# Reshaping a nanobody against a Leptotrichia SH3 domain protein

The target, an SH3 domain-containing protein from Leptotrichia sp. OH3620_COT-345: MLKVGKIYVVSYKDGYIDVRNQADSTSQISENLLNGTQIMKYSQEGDRCYVKFPLKSGGALSKDIGYIHKSQLKK

The starting nanobody: QVQLQESGGGLVQAGGSLRLSCAASGTTLSYYSTGWYRQAPGKEREFVATIQSYGSTLYADSVKGRFTISRDNAKNTVYLQMNSLKPEDTAVYYCAVRDDEYEEIKYWGQGTQVTVSS

In silico complex, binder last:
Amino acid sequence: MLKVGKIYVVSYKDGYIDVRNQADSTSQISENLLNGTQIMKYSQEGDRCYVKFPLKSGGALSKDIGYIHKSQLKK
Amino acid sequence: QVQLQESGGGLVQAGGSLRLSCAASGTTLSYYSTGWYRQAPGKEREFVATIQSYGSTLYADSVKGRFTISRDNAKNTVYLQMNSLKPEDTAVYYCAVRDDEYEEIKYWGQGTQVTVSS
């Protein structure tokens, strides 16, 4: 259950990150996000953040939750 | 031993086009994400474009609509087609192979110079 998210910014040495469809780095990649992209973080389990992210079509956040490692986000 | 050999750089007038190539040996590019980075004098290396193992692509905002990344699996080569070049695109361009599972760049090429004159 998601309540109120907080804005975080993608920041990683590779210039972009992969959003995963499960909290597992071997799971499918849902999206790639450039550094500087703002995402909405709702919760965190271990090192994996529970997020909604902007779609490539722009403007709208994803309907499904994605997973990003905490080290790839900055507040 | 993995080697990435960039080619196709050079001097071009603003508005012109170049195609960079990154030919790999010792690894199979279709198993990885392969991308291009660039570094201008006095600046940090920056992301340009990547093509994932499954074929989806990502571009930095500064090049979107002008640059196209592609891969030829039979030649084990990734290309960067650069159109509508600007002086701001002047940089050394590096090919990079990334292991998506570890989210780490494993191999870097040596770079090829692109110079765009006004």
């Amino acid at each position: 259950m998601l309540k109120v998210g907080k804005i975080y910014v993608v920041s990683y040495k590779d210039g972009y990150i992969d959003v995963r469809n499960q909290a597992d780095s071997t799971s499918q990649i849902s999206e790639n996000l450039l550094n500087g992209t703002q995402i909405m973080k709702y919760s965190q389990e271990g090192d994996r953040c529970y997020v909604k992210f902007p779609l490539k079509s722009g403007g709208a956040l994803s309907k499904d939750i994605g997973y990003i490692h905490k080290s790839q986000l900055k507040k | 031993q993995v080697q990435l050999q960039e080619s196709g750089g050079g001097l071009v007038q603003a508005g012109g086009s170049l195609r960079l190539s990154c030919a790999a040996s010792g690894t199979t590019l279709s198993y990885y994400s392969t991308g291009w980075y660039r570094q201008a004098p006095g600046k940090e290396r920056e992301f340009v474009a990547t093509i994932q193992s499954y074929g989806s692509t990502l571009y930095a905002d500064s090049v979107k609509g002008r640059f196209t990344i592609s891969r030829d699996n039979a030649k084990n080569t990734v290309y960067l087609q650069m159109n509508s070049l600007k002086p701001e695109d002047t940089a050394v361009y590096y090919c990079a192979v990334r292991d998506d599972e570890y989210e780490e760049i494993k191999y870097w090429g040596q770079g090829t110079q692109v110079t765009v004159s006004s």

The site spans the target's strand residues Y16 to D18, R20 and E31 to L34, loop residues including Y12 to G15, S25 and T26, and the helical Q72. Numbering runs sequentially along each chain, with no antibody scheme.

All structures and outcomes here are computed, not measured. Each round makes replacements in the reference, the best design so far, and is compared with it.

## Round 1

Does S33D/L58I/Y59N compromise binding? Yes, it is predicted to. In the reference, CDR2's L58 rests against the target's Y16, N32 and L34, while binder residues S33 and Y59 only graze the target. The variant has no reliable pose, so the cause is unclear.

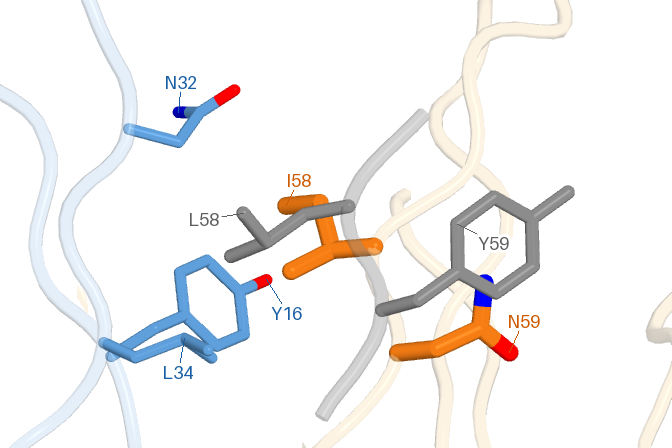
L58I and Y59N near the target's Y16, N32 and L34, with old side chains gray, new ones orange and target residues blue. Throughout, dashed lines are the polar contacts of just the one model drawn; the text counts only contacts that most of the models share.

## Round 2

What's the likely effect of L58G/R98I/E103T? Likely a large loss in binding, with no dependable pose. Glycine removes the leucine side chain, and CDR3 gives up the charges behind its salt bridges from R98 to the target's D14 and D18, and from E103 to the target's R20. Any of these could matter.

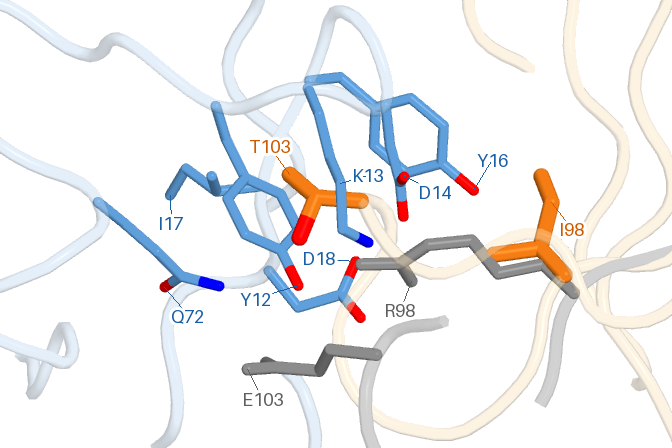
E103T and R98I laid onto the earlier pose, near the target's Y12, D14 and D18.

## Round 3

Would Q52N/E101S/E103D make this binder worse or better? Better, by prediction, and it becomes the reference. D103 keeps hydrogen bonds to the target's Y12 and Q72, though the R20 salt bridge goes. S101 keeps its backbone bond to the target's S25, and CDR2's position 52 stays marginal. Shorter side chains may fit more easily, but the contacts show no obvious gain.

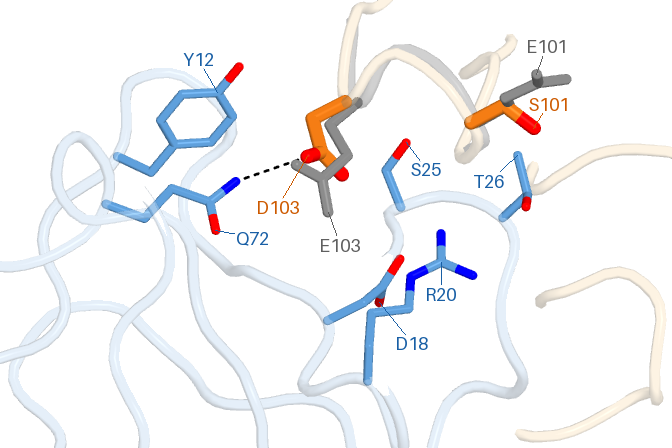
E103D and E101S beside the target's Y12, R20, S25 and Q72.

## Round 4

Is S33T/L58F/I105F better, worse or a tie? Far worse, the prediction says, and its placement is uncertain. Rings replace both the leucine beside the target's Y16 and the CDR3 isoleucine against the target's D14. Crowding is one possible explanation.

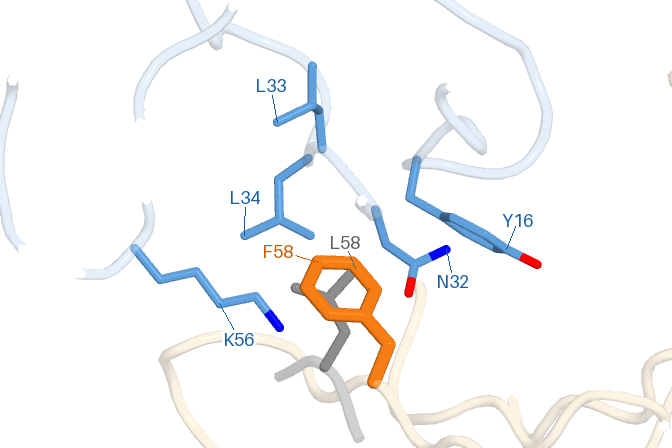
L58F near the target's Y16, N32 and L34.

## Round 5

Does Y59I/D103E/I105F weaken binding? Yes, in the model. E103 trades its Q72 hydrogen bond and its packing with Y12 for a salt bridge to the target's R48. F105 reaches the target's Y16 as well as D14, and I59 remains peripheral. New hydrogen bonds appear elsewhere, so added contacts do not guarantee improvement.

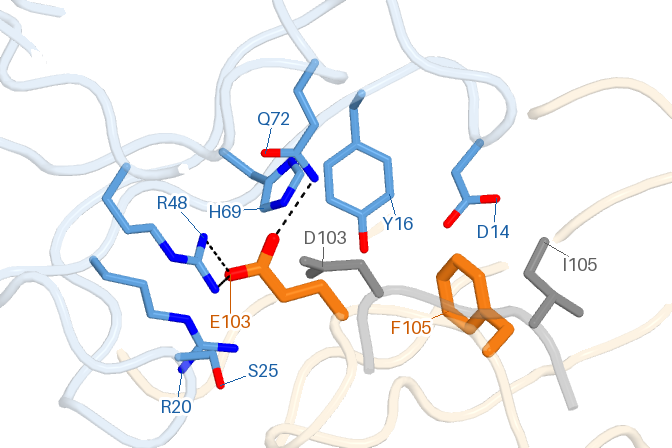
D103E and I105F near the target's D14, Y16, R48 and Q72.

## Round 6

What should we expect from S101Y/I105V/K106H? A large predicted loss, with no settled pose. Tyrosine adds bulk where the binder's backbone meets the target's S25, and valine shortens the side chain against the target's D14. The binder's K106 has no lasting contact to lose.

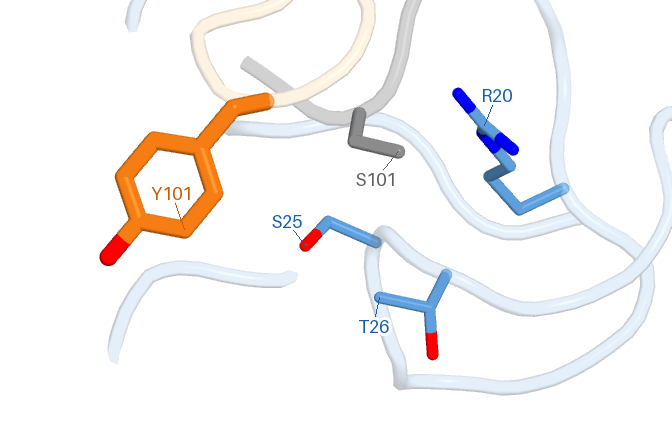
S101Y beside the target's R20, S25 and T26.

## Round 7

Hypothetically, does L58K/I105L hurt or help? It is predicted to hurt badly, leaving no trustworthy pose. Lysine brings a charge to the largely hydrophobic patch around the target's Y16 and L34. That seems the likelier culprit, though the reshaped side chain at binder position 105 may contribute.

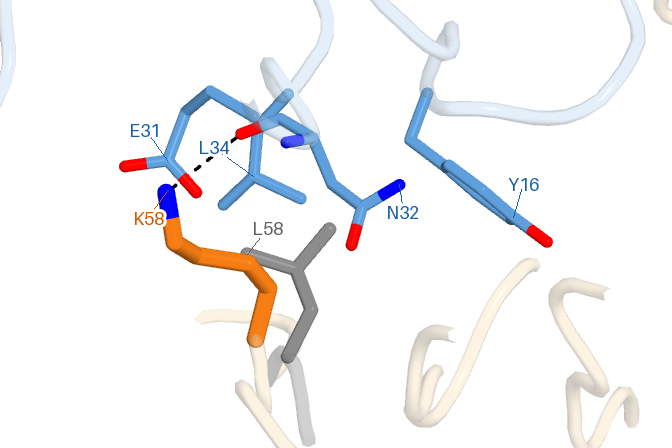
L58K near the target's Y16, E31, N32 and L34.

## Round 8

How does T50F/S101Y/D103R rate: better, worse or tied? Worse, as modelled. In CDR2, F50 adds the target's N32 to its Y16 contact, while Y101 lies against the target's S25 and T26 without the earlier backbone bond. R103 loses the Q72 hydrogen bond and brings positive charge near the target's R48, which may be repulsive.

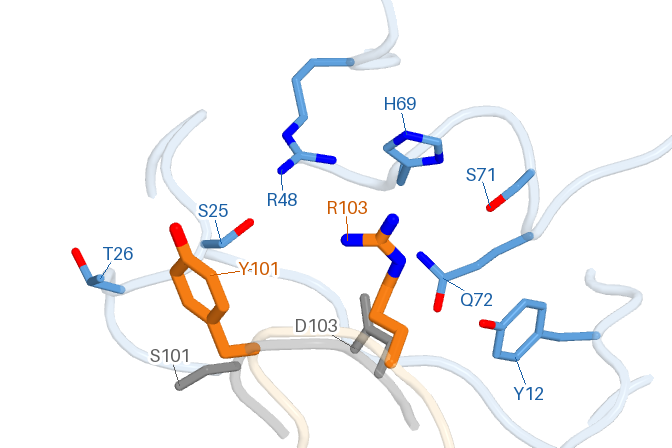
D103R and S101Y near the target's Y12, S25, T26, R48 and Q72.

## Round 9

Does T50D/L58F/Y59H compromise binding? Yes, severely, according to the prediction, and no firm pose emerges. Aspartate puts a charge where threonine meets the target's Y16 ring, probably a poor match, and the neighbouring leucine is replaced too.

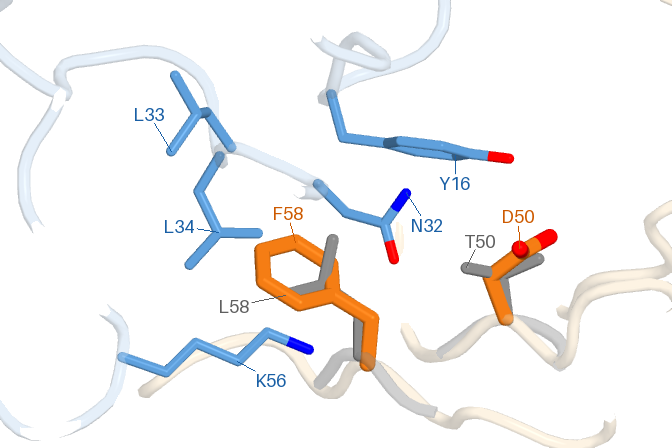
L58F and T50D laid onto the earlier pose, near the target's Y16, N32 and L34.

## Round 10

What's the likely effect of L58V/R98P/I105V? Likely a steep drop in binding, with the pose unresolved. The valines shorten side chains that touch the target, and proline cannot reproduce arginine's salt bridges to the target's D14 and D18.

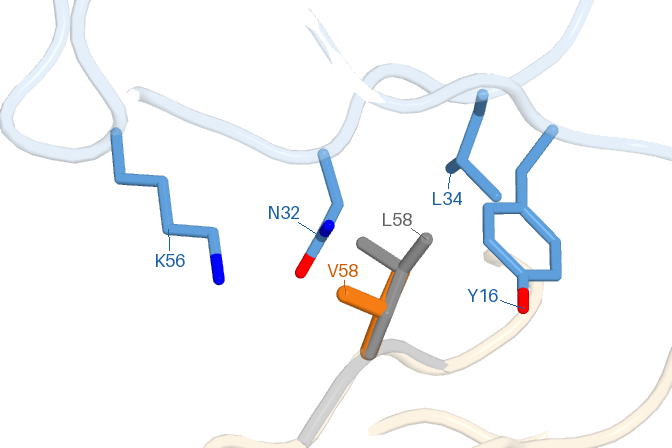
L58V laid onto the earlier pose, near the target's Y16, N32 and L34.

## Round 11

Would L58F/R98Y/D103N make the binder worse or better? Much worse, by prediction, with no convincing placement. Tyrosine might still lie against the target's Y16, but it offers the nearby aspartates no positive charge. With the leucine also gone, the milder D103N cannot be judged separately.

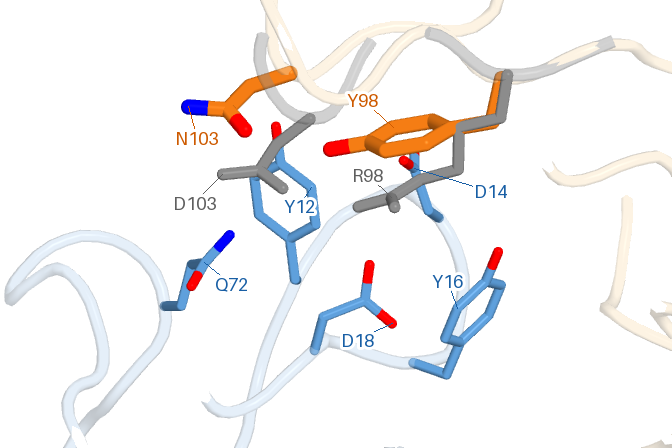
D103N and R98Y laid onto the earlier pose, near the target's D14, Y16, D18 and Q72.

## Round 12

Is D103E/E104Q/I105H better, worse or a tie? Worse in the model, and the pose shifts. E103 now only brushes the target, Q104 turns a salt bridge with the target's K13 into a hydrogen bond, and H105 stays against D14. CDR3 also loses backbone bonds to the target's R20 and S25, suggesting a less well seated loop.

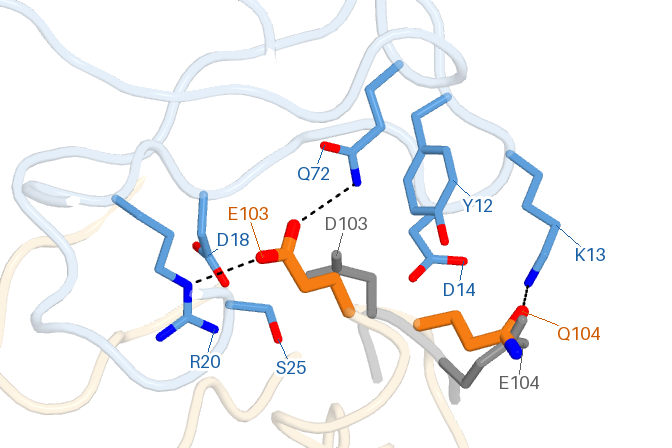
D103E and E104Q near the target's Y12, K13 and Q72.

## Round 13

Does L58F/Y59N/I105V weaken binding? Yes, sharply, in the prediction. Once more, a variant lacking the binder's L58 has no reliable pose. The leucine may fit the target's Y16 and L34 especially well, although it is never replaced alone.

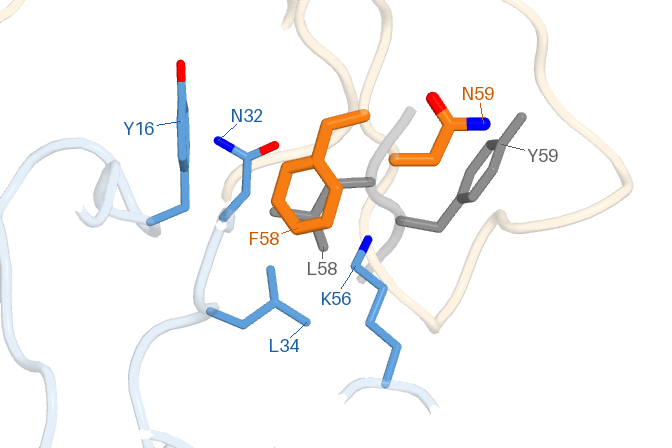
L58F and Y59N near the target's Y16, N32 and L34.

## Round 14

What should we expect from S33A/D100E? A predicted gain, making this the new reference. CDR3's E100 keeps its backbone bond to the target's R20 and now reaches I29, despite remaining near the like-charged D18. CDR1's A33 only skims the target's Y16. The binder's T50 also gains a hydrogen bond to Y16, and its Y54 meets I29, so the benefit may be partly indirect.

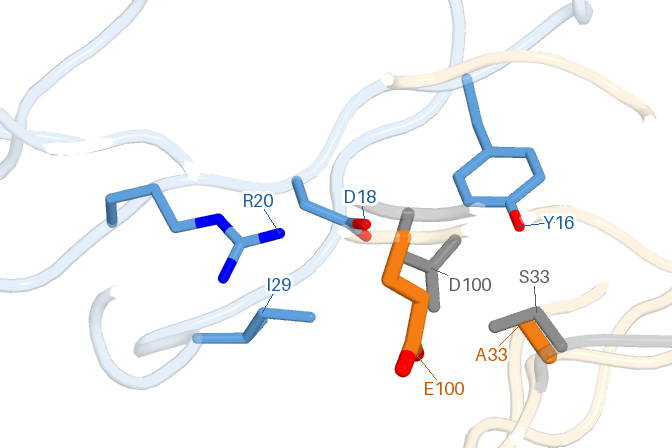
D100E and S33A near the target's Y16, D18, R20 and I29.

## Round 15

Hypothetically, does Y32R/A33S/Y54R hurt or help? It is predicted to help, and the reference moves again. The restored S33 hydrogen-bonds to the target's D18, which alanine's side chain cannot do. CDR2's R54 moves its backbone-directed bond from the target's I29 to S30, and the binder's S56 gains bonds to the target's E31 and N32. CDR1's R32 makes no steady contact. The added positive charge may suit this acidic region, but no replacement is isolated.

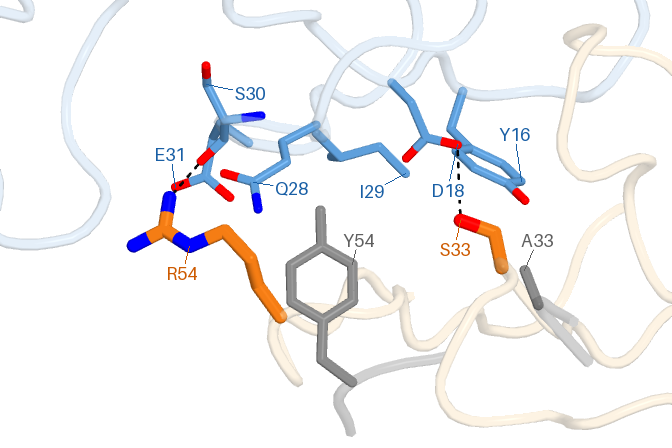
Y54R and A33S near the target's D18, I29, S30 and E31.

## Round 16

How does N52K/R98Y/S101N rate: better, worse or tied? Far worse, as modelled, with no dependable pose. Lysine replaces an asparagine now nestled against the target's I29, and position 101 grows beside the target's S25. Losing R98's salt bridges is a strong suspect, since this time L58 is intact.

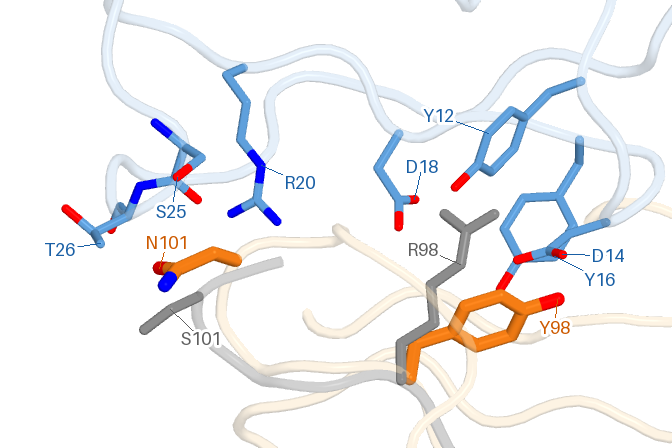
R98Y and S101N laid onto the earlier pose, near the target's D14, Y16, D18 and S25.

## Round 17

Does T50V/E104F compromise binding? Yes, the predicted loss is large. V50 still touches the target's Y16 but cannot hydrogen-bond to it. F104 forfeits both the salt bridge to the target's K13 and a hydrogen bond to Y12, making only glancing contact. The bonds from the binder's S33 and S56 disappear too.

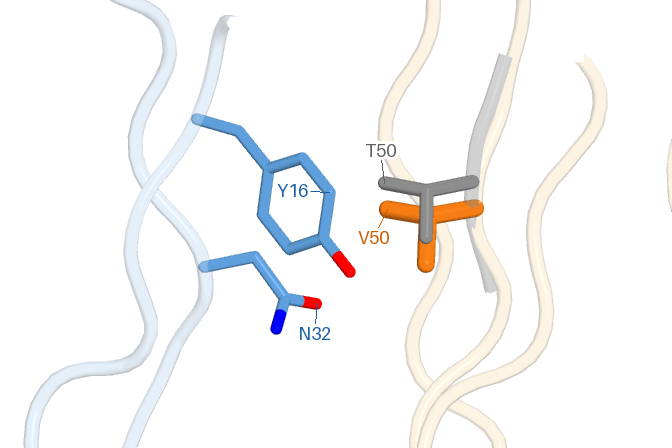
T50V beside the target's Y16 and N32.

## Round 18

What's the likely effect of T50A/R54T/Y59L? Likely a gain in binding, and the variant becomes the reference. A50 stays against the target's Y16 without a hydrogen bond, T54 gives up the bond to the target's S30, and L59 remains peripheral. These contacts do not explain the gain. They do suggest that position 50's hydrogen bond is dispensable, pointing to E104F or valine's shape in round 17.

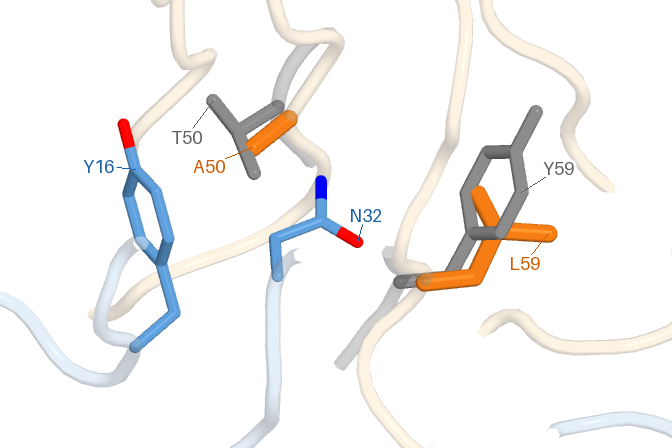
T50A and Y59L near the target's Y16 and N32.

## The final design

The best design overall comes from round 18: QVQLQESGGGLVQAGGSLRLSCAASGTTLSYRSTGWYRQAPGKEREFVAAINSTGSTLLADSVKGRFTISRDNAKNTVYLQMNSLKPEDTAVYYCAVRDESYDEIKYWGQGTQVTVSS

It carries Y32R/T50A/Q52N/Y54T/Y59L/D100E/E101S/E103D relative to the start. It is predicted to bind far better, with a confidently modelled interface.

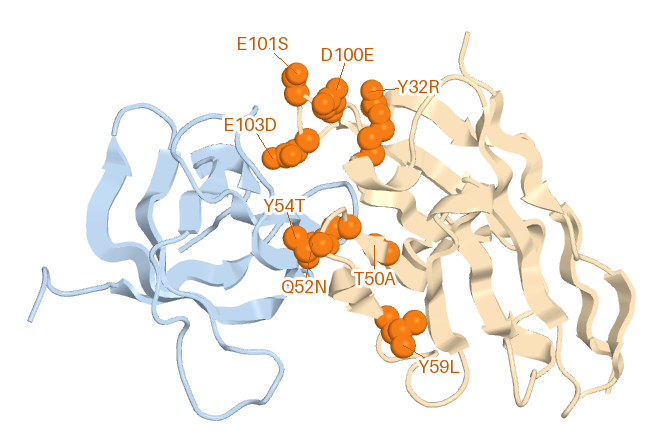
The whole final complex, with the target pale blue, the binder pale orange and side chains that differ from the start as orange spheres.

## What this target wants

The predictions favor a binder that surrounds the target's Y16 with leucine at 58, a small uncharged residue at 50 and the framework's F47. They favor arginine at 98 to pair with the target's D14 and D18, with the binder's Y37 and I105 also meeting D14.

Further along CDR3, they favor glutamate at 104 for the target's K13, the short aspartate at 103 for its Y12, R20 and Q72, and serine at 101 beside its S25. Serines at binder positions 33 and 56 supply further hydrogen bonds, while 54 and 59 have room to vary.

The predictions argue against replacing the binder's L58, R98 or E104, putting charge or bulk at 50, enlarging 101, or making 103 positive. Every round combines replacements, so each of these preferences is an inference.